# Editing a minibinder against aspartate 1-decarboxylase

The binder covers a patch of strands and loops on aspartate 1-decarboxylase from *Dyella tabacisoli*. Leucines, a proline, an isoleucine and aromatic rings offer nonpolar surface, while two glutamates and exposed backbone offer polar partners.

Target sequence: MMIAKLHGIRVTGAELHYEGSIAIDPRYCDRAGLLPLQFVEVWNKSSGARISTYIIHGEPGSQCCVLNGAAARTCQVGDELIIAARAEINADALEHIRSRVLLFDENNRVTEMLEYGLRCGAGGLWRAVRLPEERTHVVP

Starting binder, 80 residues: GGEGYSEEQLELLEEFQELYMRVIRALKEGDKDFFDEETERELEEIFAEVMEAFPDDPDMQRIAESLYEWMMRVIKEARQ

The binder's helix 1 runs across target L35, P36, L37, I56 and H57, and helix 3 meets target L37 and Y54. Both reach the target loop carrying Y18 and E19.

All structures here, and all verdicts on whether binding rises, falls or holds, are computed rather than measured. Each variant is made from the best design so far, called the working design, and compared with it. Residues belong to the binder unless marked as the target's.

## Q17->S and W70->F

Q17 lies against target P36 and L37 and hydrogen-bonds to the target H57 backbone, while W70 covers target Y18 and E19. The predicted effect of shrinking both is weaker binding. No reliable placement emerges, so lost reach is only a plausible reason, and neither edit can be singled out.

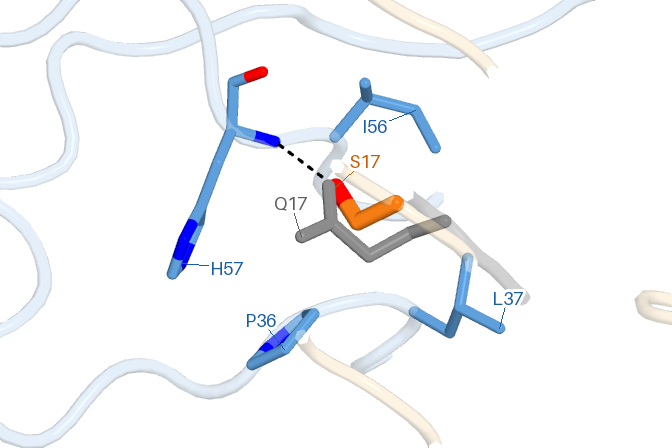
Q17->S beside target P36, L37, I56 and H57, with the old side chain gray, the new one orange and target residues blue. The close-ups each come from a single predicted structure, whose polar contacts are dashed; a bond that most other predictions lack is treated as absent in the text.

## F16->Y and Y20->F

F16 touches target L37. Y20 rests on target E19 and I56 and hydrogen-bonds to that glutamate's backbone. This variant's modelled binding parallels the working design's. Both rings keep their packing partners, and the lost hydrogen bond seems dispensable, unless Y16 compensates. Neither edit is kept.

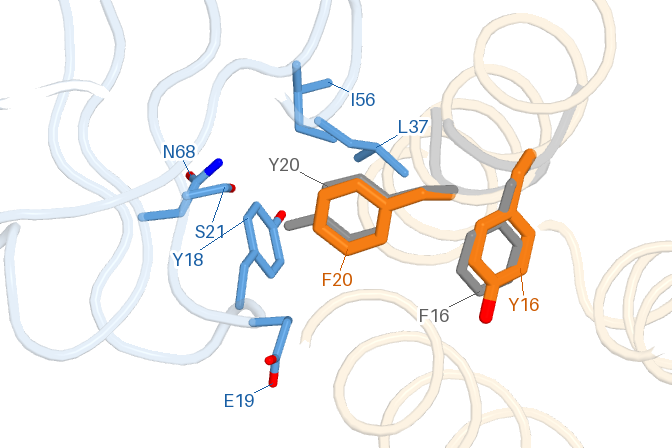
Y20->F and F16->Y near target E19, L37 and I56.

## L10->Q and W70->N

L10 meets target L35, and W70 meets target Y18 and E19. Consider making both polar, which is expected to worsen binding greatly. The binder's position becomes uncertain, perhaps because nonpolar cover is removed at two separate sites.

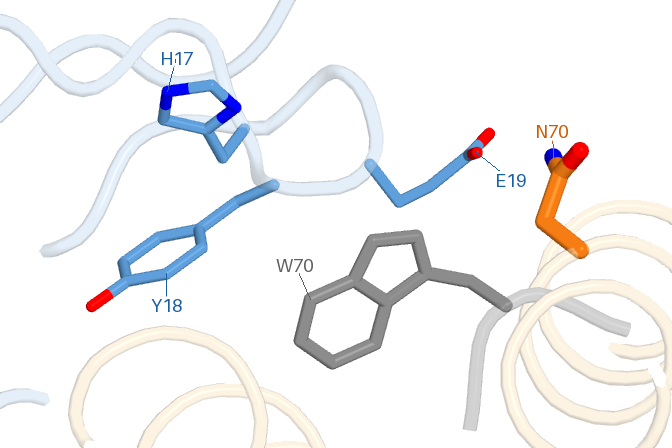
W70->N beside target H17, Y18 and E19.

## F16->L and Q17->L

F16 and Q17 both touch target L37, and Q17 also engages target P36 and the backbone of target H57. With two leucines here, predicted binding gets much weaker, and no dependable arrangement appears. Leucine's side chain cannot make glutamine's hydrogen bond, a possible cause that this pair does not isolate.

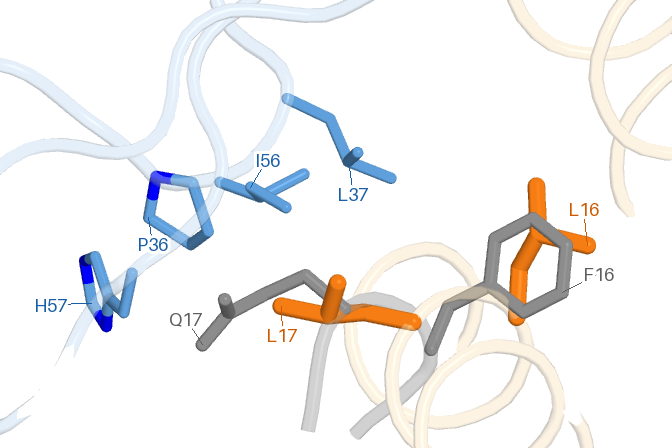
Q17->L and F16->L near target P36, L37, I56 and H57.

## L13->M

L13 only grazes target P36 and L37. The methionine variant outperforms the working design in computed binding and takes its place. M13 reaches target L35, probably helped by its longer, flexible chain. Elsewhere, Y5 gains target L35 and D59 gains target F39, while E14 eases off target P36 and L67 off target L37.

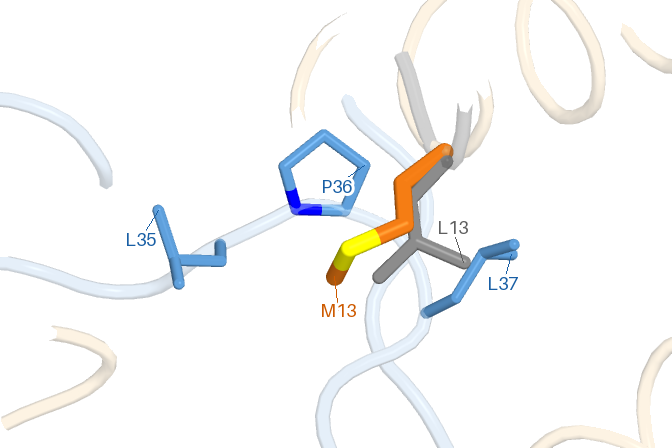
L13->M beside target L35, P36 and L37.

## D59->W

D59 sits against target F39. Consider tryptophan here, which is predicted to worsen binding. W59 still meets that ring and Y20 gains a hydrogen bond to target S21, but I63 loses its contact with target F39. The bulky indole may displace more useful packing.

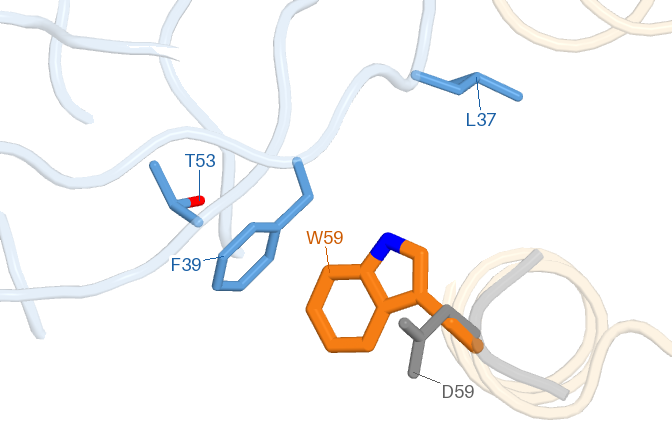
D59->W near target L37, F39 and T53.

## Y20->H

Y20 spans target E19 and I56, bonding to the former's backbone. The expected effect of histidine is much weaker binding. The complex cannot be modelled with confidence; a smaller, more polar ring may bridge those residues poorly.

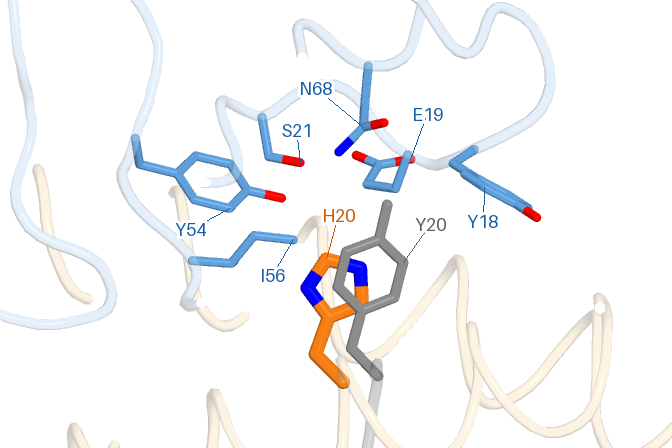
Y20->H among target E19, S21, Y54 and I56.

## E14->Y and F16->L

E14 hardly reaches target P36 and H57, and F16 rests on target L37. This variant far outperforms the working design in predicted binding, and both edits carry forward. Y14 now lies against target P36 and H57, while L16 keeps target L37. The new ring packing is an attractive explanation, though neither edit is tested alone. Leucine at 16 is evidently tolerable here, which casts suspicion on Q17->L in the earlier pair.

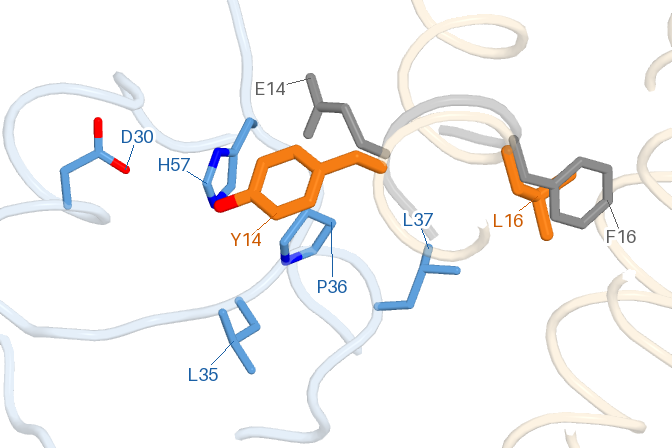
E14->Y and F16->L near target P36, L37 and H57.

## L67->Y

L67 fits against target E19 and Y54. Consider tyrosine in its place, which worsens computed binding sharply. There is no trustworthy placement to inspect, but a long, rigid ring may crowd a space that suits leucine.

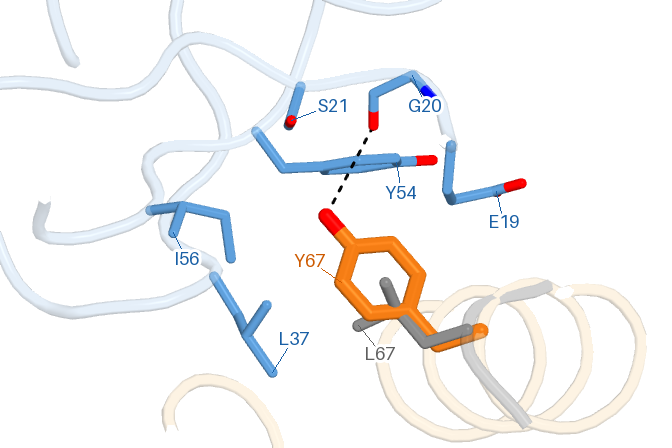
L67->Y among target E19, S21, L37 and Y54.

## I24->A

I24 leans on target Y18. The predicted effect of alanine is weaker binding. A24 still touches the ring, but K28 leaves it for a salt bridge with target E15. Thinner cover over target Y18 is the likely cost.

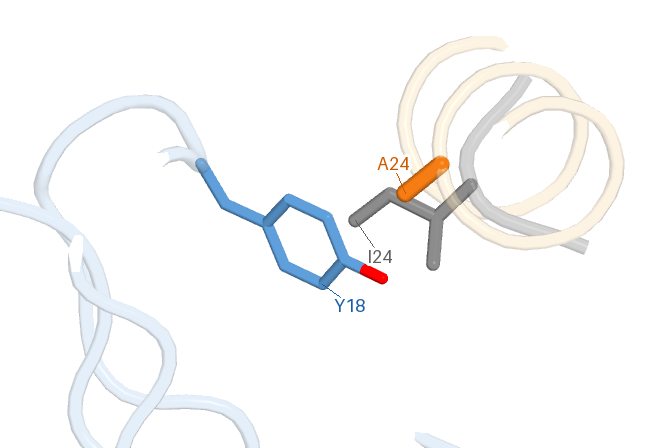
I24->A beside target Y18.

## M13->Q and I24->S

M13 contacts target L35, and I24 contacts target Y18. This variant's modelled binding falls far below the working design's. It settles into no convincing position, plausibly because two nonpolar contacts turn polar at once.

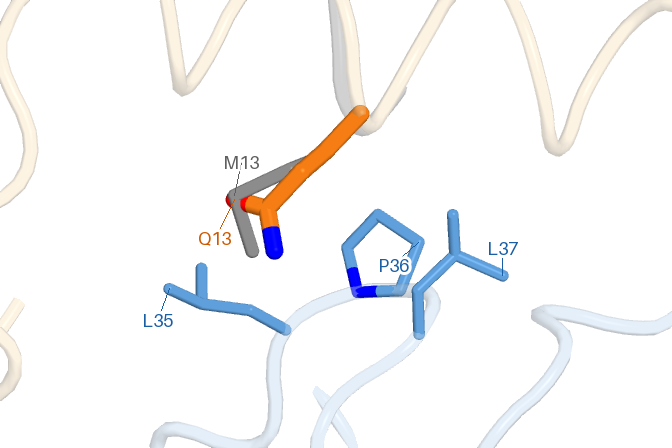
M13->Q beside target L35, P36 and L37.

## M13->D and Y14->W

M13 covers target L35, next to Y14 on target P36 and H57. Consider aspartate and tryptophan, which together are expected to worsen binding greatly. The new contacts are uncertain. A charge beside leucine could be costly, as could an oversized ring.

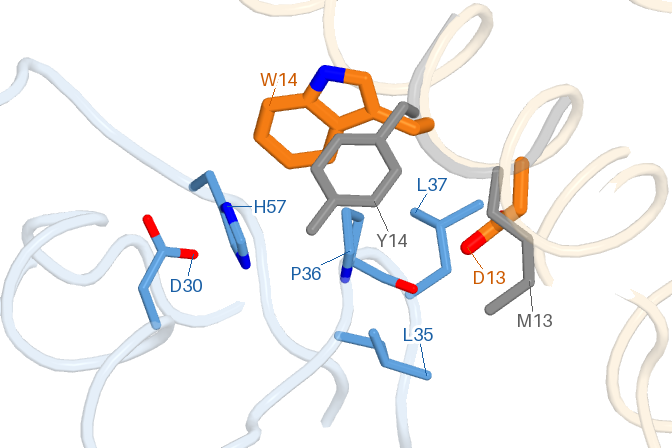
Y14->W and M13->D, laid onto the earlier design's pose, near target D30, L35, P36 and H57.

## Y20->K

Y20 touches target E19 and I56 and makes its backbone hydrogen bond. With lysine, predicted binding gets weaker. Yet K20 retains those contacts and adds a salt bridge to target E19 and hydrogen bonds to target S21 and Y54. The contacts alone do not explain the result; stripping water from a charged group may cost more than the new bonds repay.

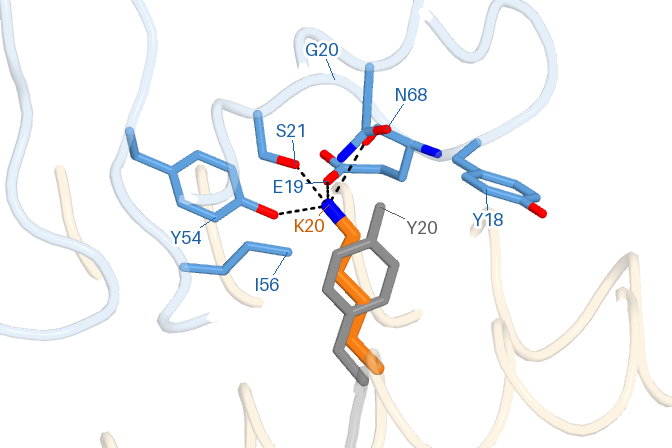
Y20->K among target E19, S21, Y54 and I56.

## K28->L

K28 lies along target Y18. The leucine variant underperforms the working design by a wide margin in computed binding. L28 touches the same ring, so the contacts offer no clear reason. Lysine's reach or charge may matter.

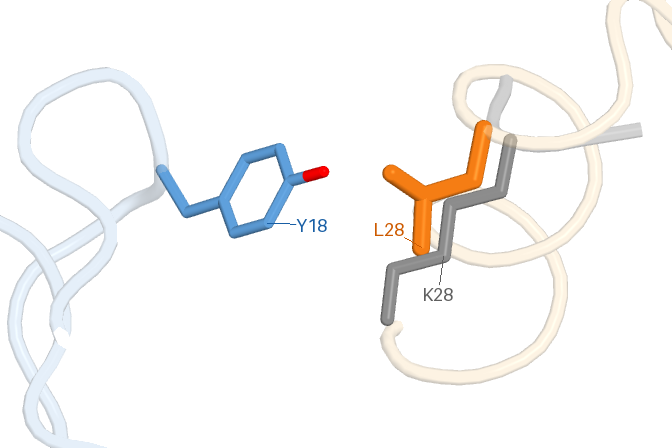
K28->L beside target Y18.

## Q17->N and S66->R

Q17 now touches target P36, L37 and H57, bonding to the histidine's backbone, and S66 hydrogen-bonds to target E19. Consider this pair, which is predicted to improve binding and joins the working design. N17 keeps the backbone bond while trading target L37 for target I56, and R66 forms a salt bridge with target E19. A snugger amide, the charge pairing or both could be responsible.

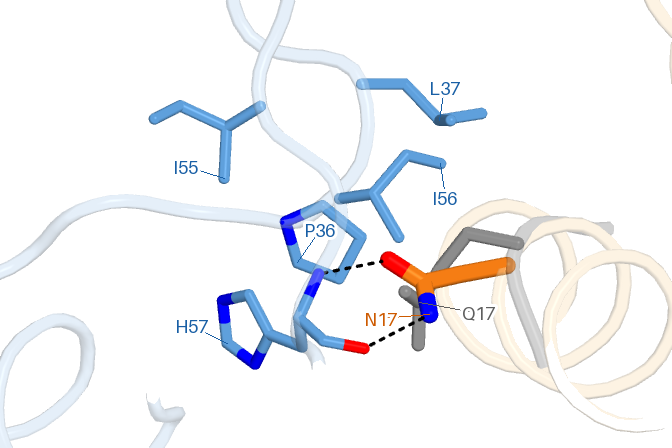
Q17->N near target P36, L37, I56 and H57.

## N17->S and R25->K

N17 engages target P36, I56 and H57, while R25 forms a salt bridge with target E59. The expected effect of these edits is weaker binding. S17 keeps the backbone bond but packs only against target P36, and K25 finds no lasting partner. These losses apparently outweigh new packing of M13 on target L37 and R66 on target E19.

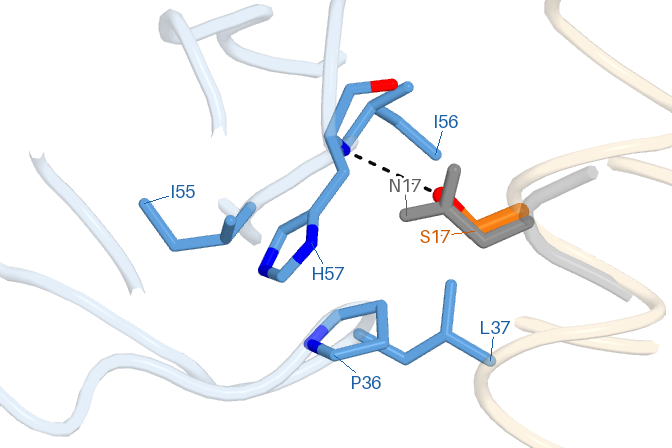
N17->S near target P36, I56 and H57.

## M13->H and Y14->F

M13 rests on target L35 and P36, and Y14 on target P36 and H57. This variant's predicted binding trails the working design's badly. H13 shifts to target L37, F14 keeps the tyrosine's partners and adds target L35, and Y5 loses that leucine. Polarity at 13 may be the trouble, though the missing hydroxyl at 14 could also count.

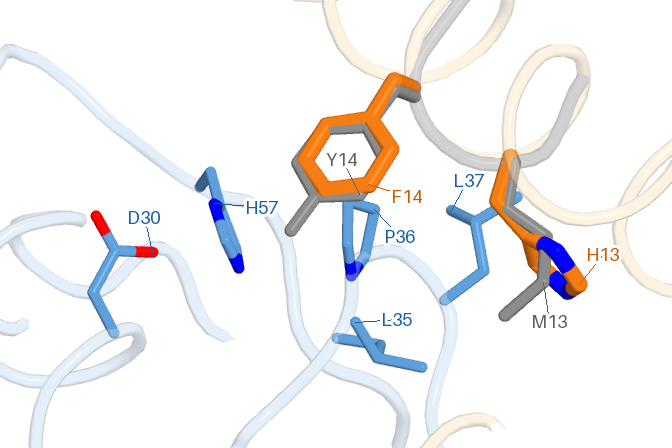
Y14->F and M13->H near target L35, P36, L37 and H57.

## D59->S

D59 touches target F39. Consider serine, which leaves modelled binding about the same and is not kept. S59 only brushes the ring, suggesting that this contact contributes little.

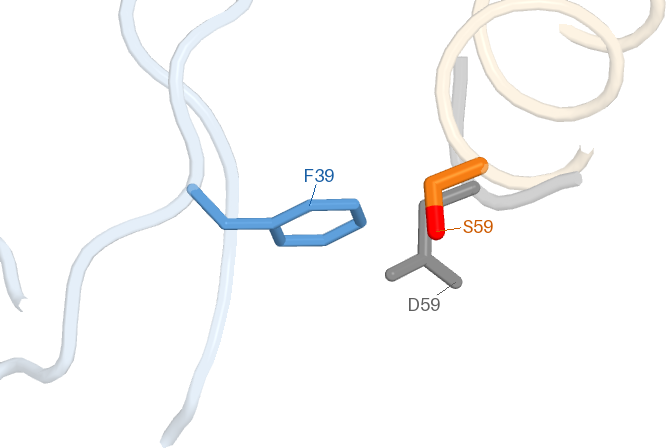
D59->S beside target F39.

## The final design

The best design carries L13->M, E14->Y, F16->L, Q17->N and S66->R. Its predicted binding is far better than the starting binder's, and its interface is modelled with confidence.

Final sequence: GGEGYSEEQLELMYELNELYMRVIRALKEGDKDFFDEETERELEEIFAEVMEAFPDDPDMQRIAERLYEWMMRVIKEARQ

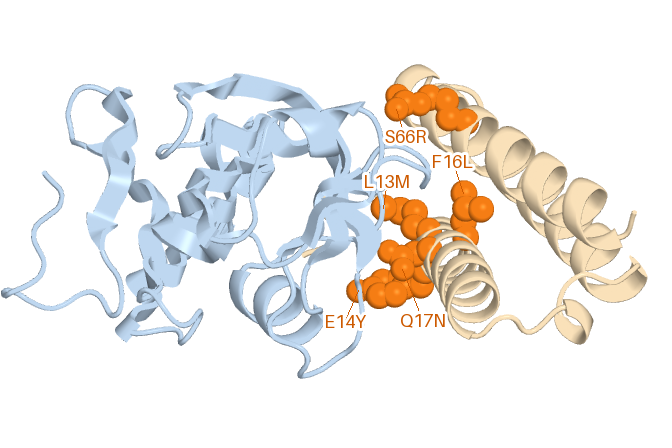
The final complex, with the target pale blue, the binder pale orange and side chains that differ from the start as orange spheres.

## What this target wants

Over target L35, P36 and L37, the predictions favor nonpolar cover, supplied by Y5, L10, M13, Y14, L16, M60 and I63. Methionine suits position 13, and tyrosine at 14 also reaches target H57. At 17 they favor an amide that bonds to that histidine's backbone, although this evidence comes from paired edits.

Around target Y18 and E19, they favor a six-membered aromatic ring at 20, a substantial nonpolar side chain at 24, lysine at 28, leucine at 67 and probably tryptophan at 70. Arginines at 25 and 66 pair with target E59 and E19 respectively, though neither is tested alone.

The predictions argue against extra bulk at 59 or 67, histidine or lysine at 20, and leucine at 28. Every pair of edits that puts a polar residue at 10, 13 or 24 also fares poorly. Above all, they favor preserving well-fitted packing, since added polar bonds do not guarantee stronger predicted binding.